Designing a minibinder against MraZ

The binder covers a largely helical surface of the transcriptional regulator MraZ from Bacteroidota, where phenylalanines, leucines and an isoleucine lie among charged side chains. The binder itself is a helical protein of 82 residues. Every structure and every effect on binding described here is computed rather than measured.

Target sequence: MVQLLGEFDCKLDTKGRMMVPSNLKKQLPNVEQEGLVINRGFEKHLVIYPKKVWEGIVEELSKLNQYEKKTREFIRFFTRGATELTLDASGRVNLPKSLLEFAGIDGEVILSCQFDKIELWSKTAYDNLLDSEPEDFANLAEEVMGNKNRGEDGK

Starting binder: SLEEIKELVEKAAEELSKENPNRSEIERNLKEAFELAEKEFPDDSEVRALRLGLRYGGIGKRLIEFALEWLDDVEKKYEEEQ

The two are predicted to dock like this:
């Protein structure tokens, strides 16, 4: 089971290539032979999967009841545009331009490891994501202080 | 229950529509909703798809739309069985 850790600030070169951080590469044994898969997230970000993880996802999708139209629509939406990434001799991957445009990534990219996948965000989108969570922290602190079961939201 | 699942998905949808949505709250509501859905409909392929989508694709408008469409379909089936 792959469990990826870390957050990395990366830069794209003029050809859309990104150096895979060494501390991330160390967590991906055999990545040079197995490769990676990149696709869109459900929001304006990208997701990189180790190829074995992606193959596992595809296997799970293949077990779904594909006679159901909604299931086929979901599978198509989820898998459309998935692209293999291969590390070059210098340890870089070439990120497809159409995916970079989808995610609004231009020059700077944040890699955020989430269990067995890696999310890619533009620096701006990632900073906005962090700013939108201050209310969550405040509400969480109040819940810890013992108002959890007051019934204010009991319905 | 189906009512609990619907409430959680609708809460996630309502939060996503806000100017500054709380992403952690949306994720928690959807995760709980899909876990309940899996327990109540363990053989439902769309429920498994929704769980895969949340785990690997993250939150987003299209995932919530898939969930709401599934809920509508399930509610219609139960009404027809009456």
């Amino acid at each position: 089971m792959v469990q990826l850790l870390g957050e990395f600030d990366c830069k794209l070169d003029t050809k859309g290539r990104m150096m895979v951080p060494s501390n991330l590469k160390k967590q991906l044994p055999n990545v040079e032979q197995e490769g990676l898969v990149i696709n869109r997230g459900f929001e304006k970000h990208l997701v990189i999967y180790p190829k074995k993880v992606w193959e596992g996802i595809v296997e799970e999708l293949s077990k779904l009841n594909q006679y159901e139209k909604k299931t086929r629509e979901f599978i198509r939406f989820f898998t459309r545009g998935a692209t293999e990434l291969t590390l070059d001799a210098s340890g870089r991957v070439n990120l497809p331009k159409s995916l970079l445009e989808f995610a609004g990534i231009d020059g700077e990219v944040i890699l955020s490891c989430q269990f067995d996948k890696i999310e890619l965000w533009s620096k701006t989108a990632y900073d906005n994501l962090l700013d939108s969570e201050p209310e969550d922290f405040a509400n969480l602190a109040e819940e810890v202080m013992g108002n959890k079961n007051r019934g204010e939201d009991g319905k | 229950s189906l009512e609990e699942i619907k409430e959680l998905v609708e809460k996630a949808a309502e939060e996503l529509s806000k100017e500054n949505p709380n992403r952690s709250e949306i994720e928690r509501n959807l995760k709980e909703a899909f876990e309940l859905a899996e327990k109540e409909f363990p053989d439902d392929s769309e429920v498994r798809a929704l769980r895969l989508g949340l785990r690997y694709g993250g939150i987003g408008k299209r995932l919530i739309e898939f969930a709401l469409e599934w809920l509508d379909d399930v509610e219609k089936k139960y009404e027809e069985e009456q």

Each step edits the binder and is compared with the reference, the best design so far. Edits carry forward only when their step becomes the new reference.

What does G58I do in the loop after helix 3? It is predicted to bind far worse. The binder's Gly58 only grazes target Phe42, and the variant cannot be placed reliably on the target. The loop may need glycine's small size or backbone freedom.

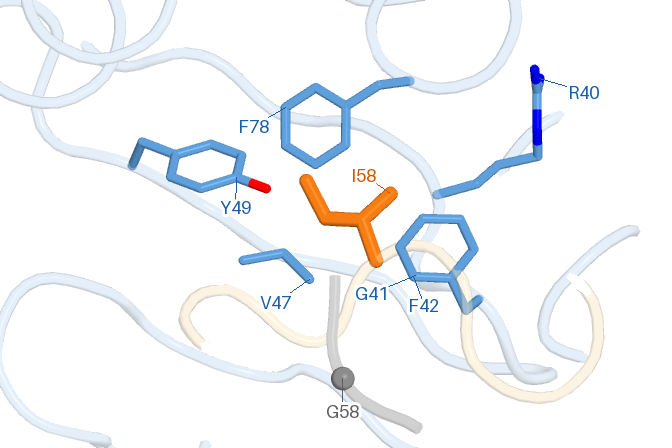
G58I laid onto the earlier design's pose, with the old side chain gray, the new one orange and target residues, including Phe42, Tyr49 and Phe78, blue. Each close-up shows one of several predicted models, with close polar atoms joined by dashes; the text counts only contacts that most of the models share.

How does G57E fare, at the end of helix 3? The modelled interaction gets much weaker. The binder's Gly57 makes a backbone hydrogen bond with target Phe42, while the variant has no dependable pose. A long, charged side chain plausibly fits poorly beside this aromatic patch.

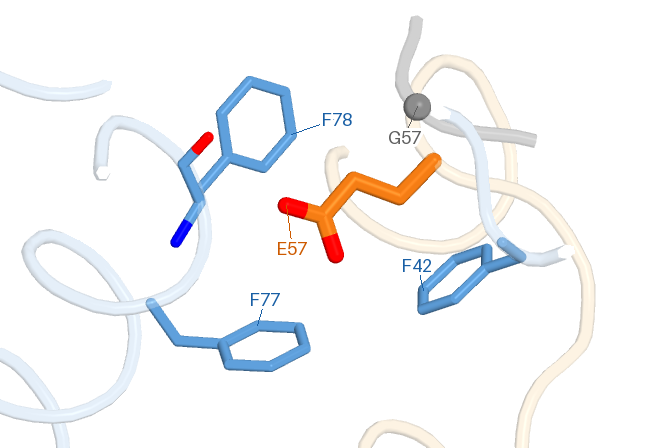
G57E with target Phe42, Phe77 and Phe78.

What happens when R23V, A49Y and I59N come together? They are expected to hurt badly. In the reference, Arg23 on helix 2 forms a salt bridge with target Glu43, Ala49 on helix 3 rests against target Phe74, and loop residue Ile59 brushes target Phe42 and Glu43. No convincing complex emerges, and the blame cannot be assigned to one edit.

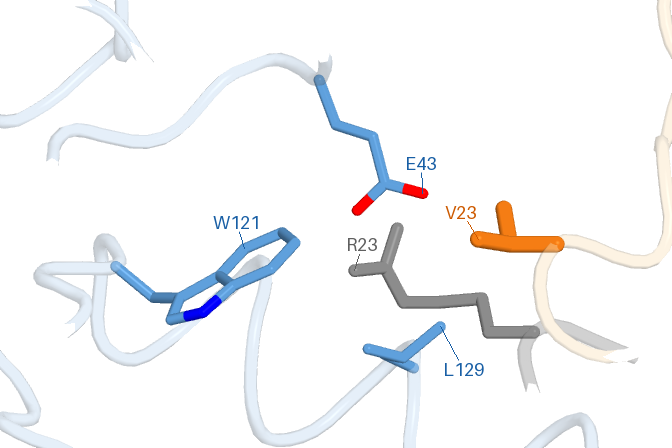
R23V with target Glu43, Trp121 and Leu129.

And K11D paired with G57E? The pair underperforms severely in silico, with no trustworthy pose. The binder's Lys11, on helix 1, has no lasting target contact, and G57E alone already gives a large loss, so this says little about K11D.

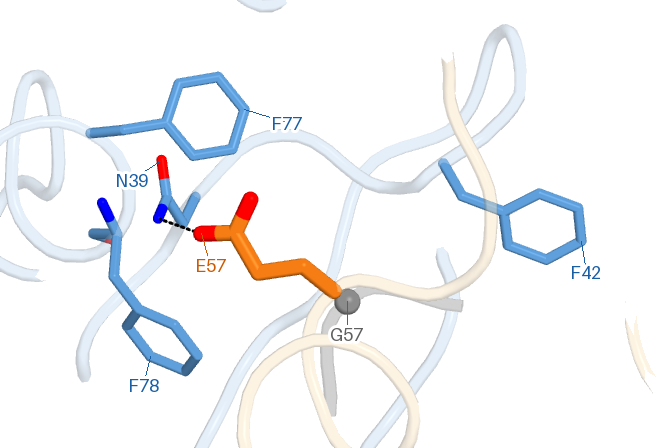
G57E with target Asn39, Phe42, Phe77 and Phe78.

What follows from N22Y, R48K and G57A? The design is predicted to bind better and becomes the reference. Its Ala57 keeps the backbone bond to target Phe42 and adds packing against Phe42 and Phe78, as suits a methyl group among aromatic rings. On helix 3, Lys48 stays against target Leu64 but lacks arginine's salt bridge to target Glu60. Loop residue Tyr22 just reaches target Asp131, and binder Asp73 gains a salt bridge to target Lys70. The alanine is an appealing explanation, but its effect is not isolated.

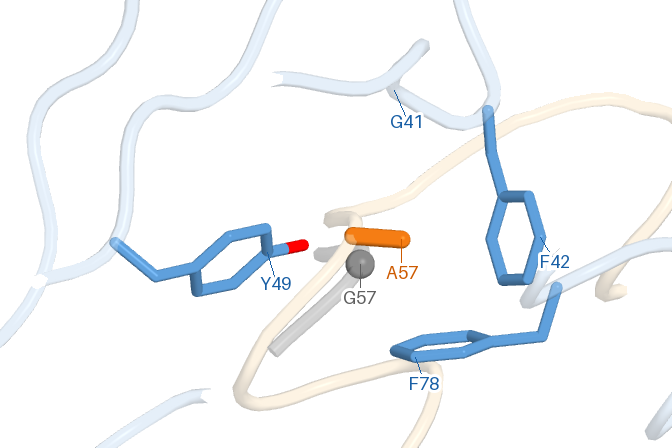
G57A with target Gly41, Phe42, Tyr49 and Phe78.

How do L52F and D73Q compare with this reference? They are predicted to be strongly deleterious. The binder's Leu52, on helix 3, lies against target Glu60 and Leu61, and its Asp73, on helix 4, pairs with target Lys70. A bulkier ring or a lost charge could be responsible, but the variant's placement is too uncertain to tell.

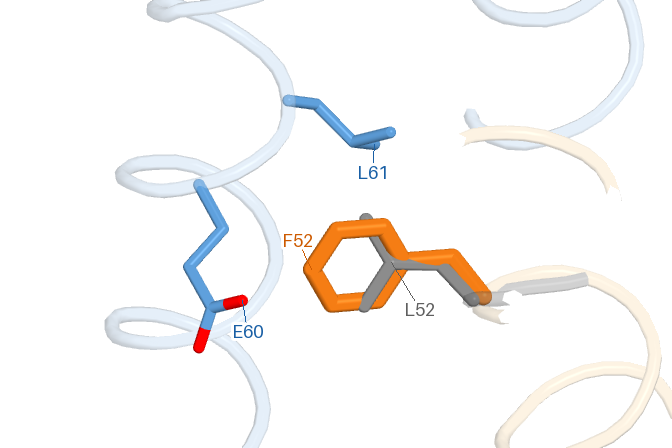
L52F with target Glu60 and Leu61.

What about L52E, G58D and K77Q? The modelled interaction gets far weaker, and no reliable pose is found. The binder's Lys77, on helix 4, holds no steady contact, so suspicion falls on the new acids: one replaces a packing leucine, the other the loop glycine beside target Phe42.

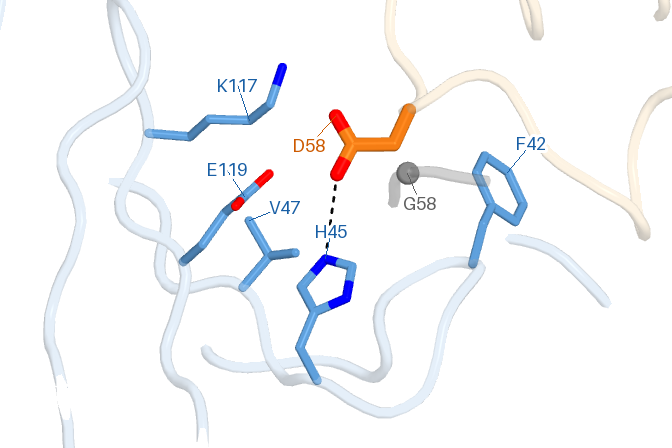
G58D with target Phe42, His45, Val47, Lys117 and Glu119.

What is the effect of P21E, Y22R and Y56Q? The variant is predicted to bind much worse. Binder loop residues Pro21 and Tyr22 have little or no contact, whereas Tyr56 on helix 3 nestles among target Tyr49, Ile57 and Phe78 and hydrogen-bonds to target Asp116. Glutamine may fill that role poorly, but with three edits and no credible pose, this remains a guess.

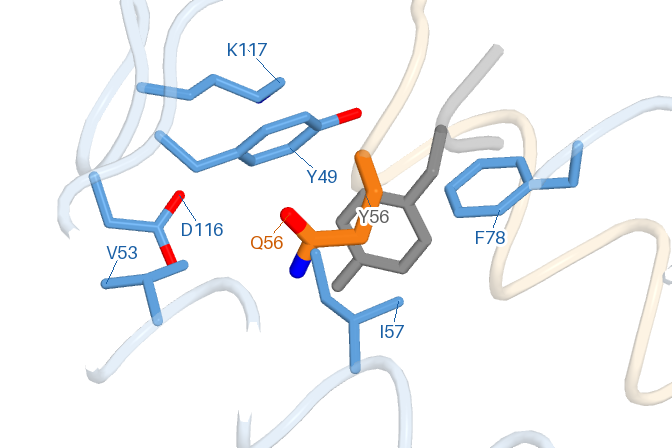
Y56Q with target Tyr49, Val53, Ile57, Phe78, Asp116 and Lys117.

Where do L16Y and L50M lead? They outperform the reference in silico, and both carry forward. Each leucine only skims the target. Now Tyr16, on helix 1, packs against target Glu43 and hydrogen-bonds to it, while the flexible Met50, on helix 3, settles on target Phe74. Binder Leu63 also reaches that ring, and binder Glu69 regains a salt bridge with target Lys70. Longer reach may help at either edited position.

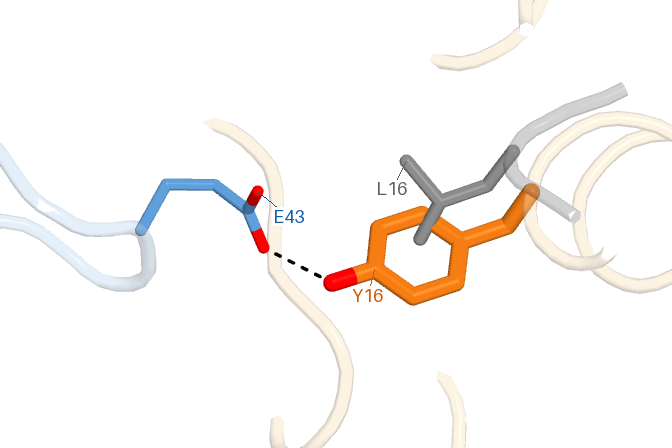
L16Y with target Glu43.

How does the design respond to K48M, R55L and I59V? The modelled interaction gets weaker. The binder's Met48 still meets target Leu64, and its Val59 makes a backbone bond with target Glu43. On helix 3, Leu55 keeps the backbone bond to target Lys117 but cannot replace arginine's salt bridge to target Asp116. Binder Tyr56 also slips off target Val53. These losses may outweigh a new salt bridge from binder Arg23 to target Glu119, though no single cause is established.

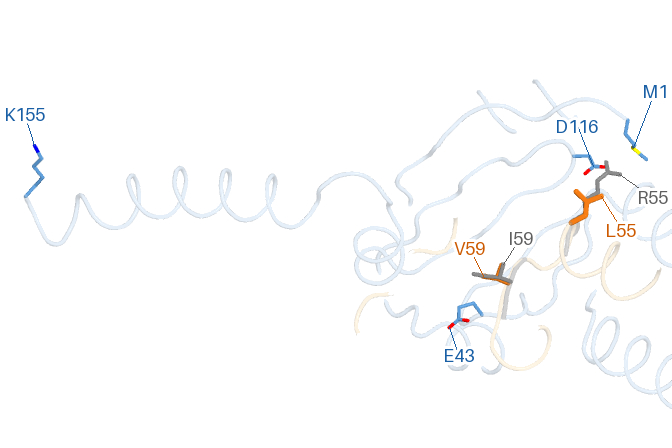
R55L and I59V with target residues including Glu43 and Asp116.

What does A57W do on its own? It is expected to hurt greatly. Tryptophan retains alanine's contacts with target Phe42 and Phe78 but not Gly41. Meanwhile, binder Phe66 loses target Glu73 and Phe77, and binder Tyr56 loses target Val53. The large ring seems to wedge other parts of the interface apart.

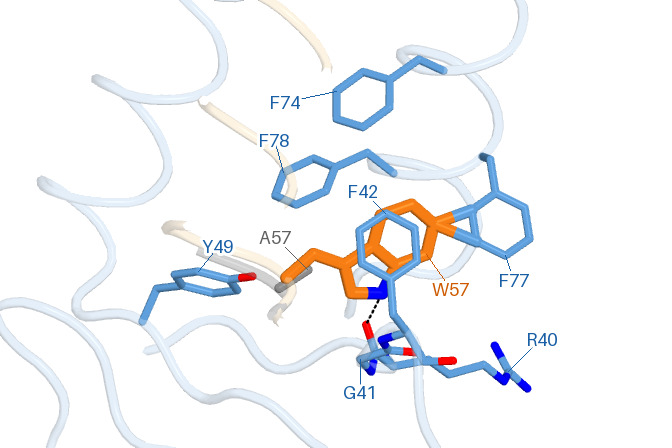
A57W with target residues including Gly41, Phe42, Phe77 and Phe78.

What comes of K31A and E35D, in helix 2? They are predicted to be neutral, so the reference stays. Neither position has a persistent target contact before or after, which probably explains the indifference.

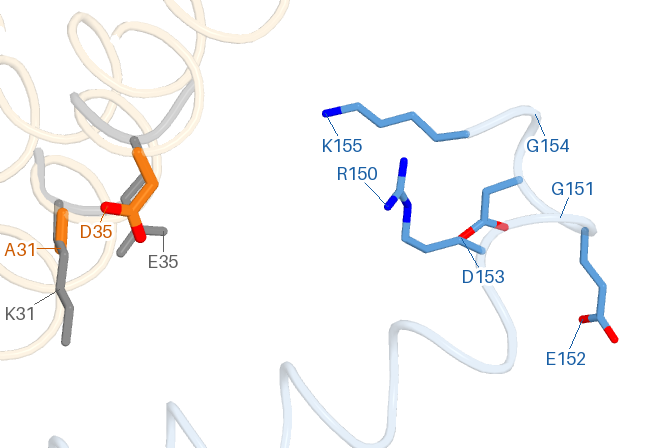
K31A and E35D with target residues Arg150 through Lys155.

How does E46L fare, in helix 3? The modelled interaction gets stronger, and this becomes the reference. Like the glutamate, Leu46 lies against target Lys70 and makes a backbone hydrogen bond to target Thr71, but it also packs against target Phe74. Elsewhere, binder Ile59 closes onto target Glu43. This lone edit earns the credit, probably because a nonpolar side chain suits the phenylalanine ring better than an acid does.

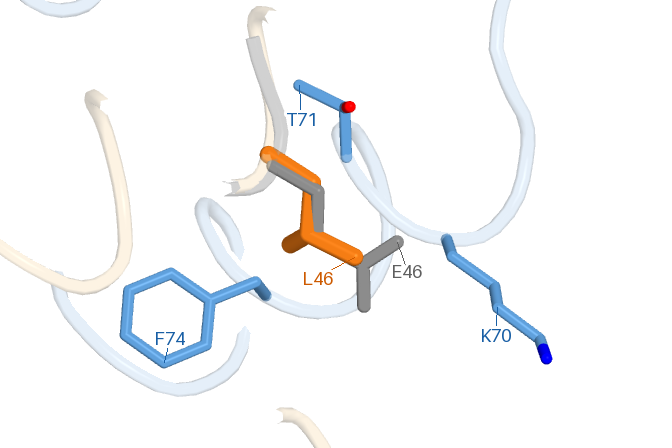
E46L with target Lys70, Thr71 and Phe74.

What happens with Y56K? The variant is predicted to bind about as well and is not kept. Lysine preserves the backbone bond to target Tyr49 and the packing against target Ile57 and Phe78, but no longer packs against Tyr49 or Val53. It forms a salt bridge with target Asp116 as binder Arg55 loses its own, and binder Ala57 sheds some packing. A long hydrocarbon stem with a positive tip apparently offsets these losses.

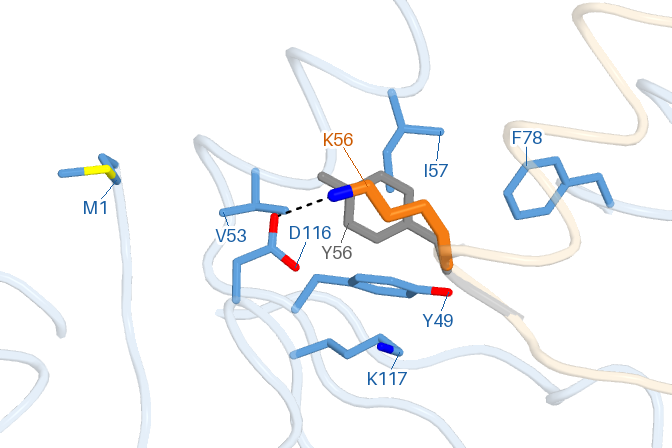
Y56K with target residues including Tyr49, Ile57, Phe78 and Asp116.

And K11L, Y22N and E81A together? They roughly match the reference in silico and are left behind. Binder positions 11 and 81 stay out of steady contact. Restoring Asn22 removes the tyrosine's packing, by now against target Glu133, and binder Ile59 loses its packing on target Glu43, suggesting that neither contact is essential.

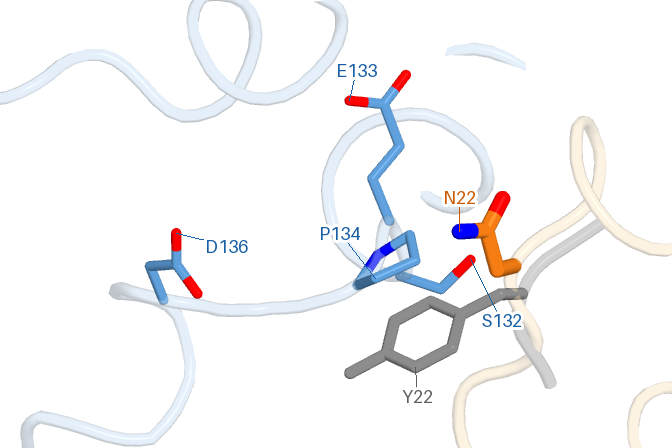
Y22N with target Ser132, Glu133, Pro134 and Asp136.

What does A49G change, within helix 3? It is predicted to be neutral, and alanine stays. Where alanine presses on target Phe74, glycine only brushes it and target Leu64. Binder Ser45 and Leu46 lose contacts with target Thr71, as does binder Tyr56 with target Phe78. These losses do not explain the unchanged outcome.

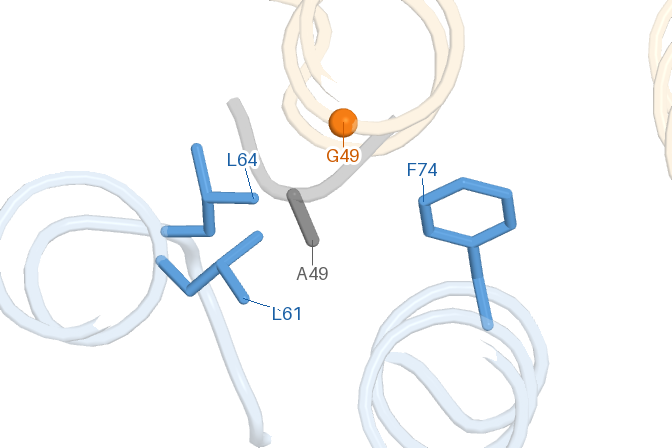
A49G with target Leu61, Leu64 and Phe74.

The best design overall carries L16Y, N22Y, E46L, R48K, L50M and G57A. It is predicted to bind far better than the start, with a confidently modelled interface.

Final binder: SLEEIKELVEKAAEEYSKENPYRSEIERNLKEAFELAEKEFPDDSLVKAMRLGLRYAGIGKRLIEFALEWLDDVEKKYEEEQ

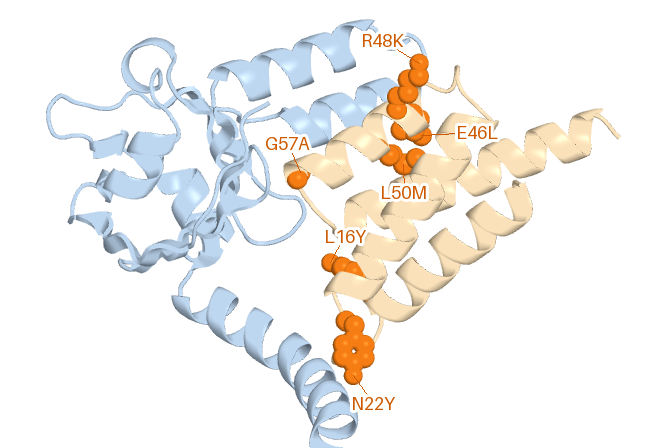
The whole final complex, with the target pale blue, the binder pale orange and side chains that differ from the start as orange spheres.

For this target, the predictions favor nonpolar cover over its phenylalanines. Binder Leu46, Ala49, Met50, Leu63 and Phe66 gather around target Phe74, with the clearest evidence for leucine at 46. Beside target Phe42, they favor small binder residues: alanine at 57 and glycine at 58. Position 56 accepts tyrosine or lysine, both of which combine packing with a polar link to target Asp116. Around this core, binder Tyr16 and Arg23 engage target Glu43, binder Arg55 pairs with target Asp116, and binder Asp73 with target Lys70, although none is tested alone.

The predictions argue against glutamate or tryptophan at 57 and isoleucine at 58. Less certainly, because the edits come in groups, they also discourage aspartate at 58, tyrosine at 49, glutamine at 56 and replacing Leu52 with phenylalanine or glutamate.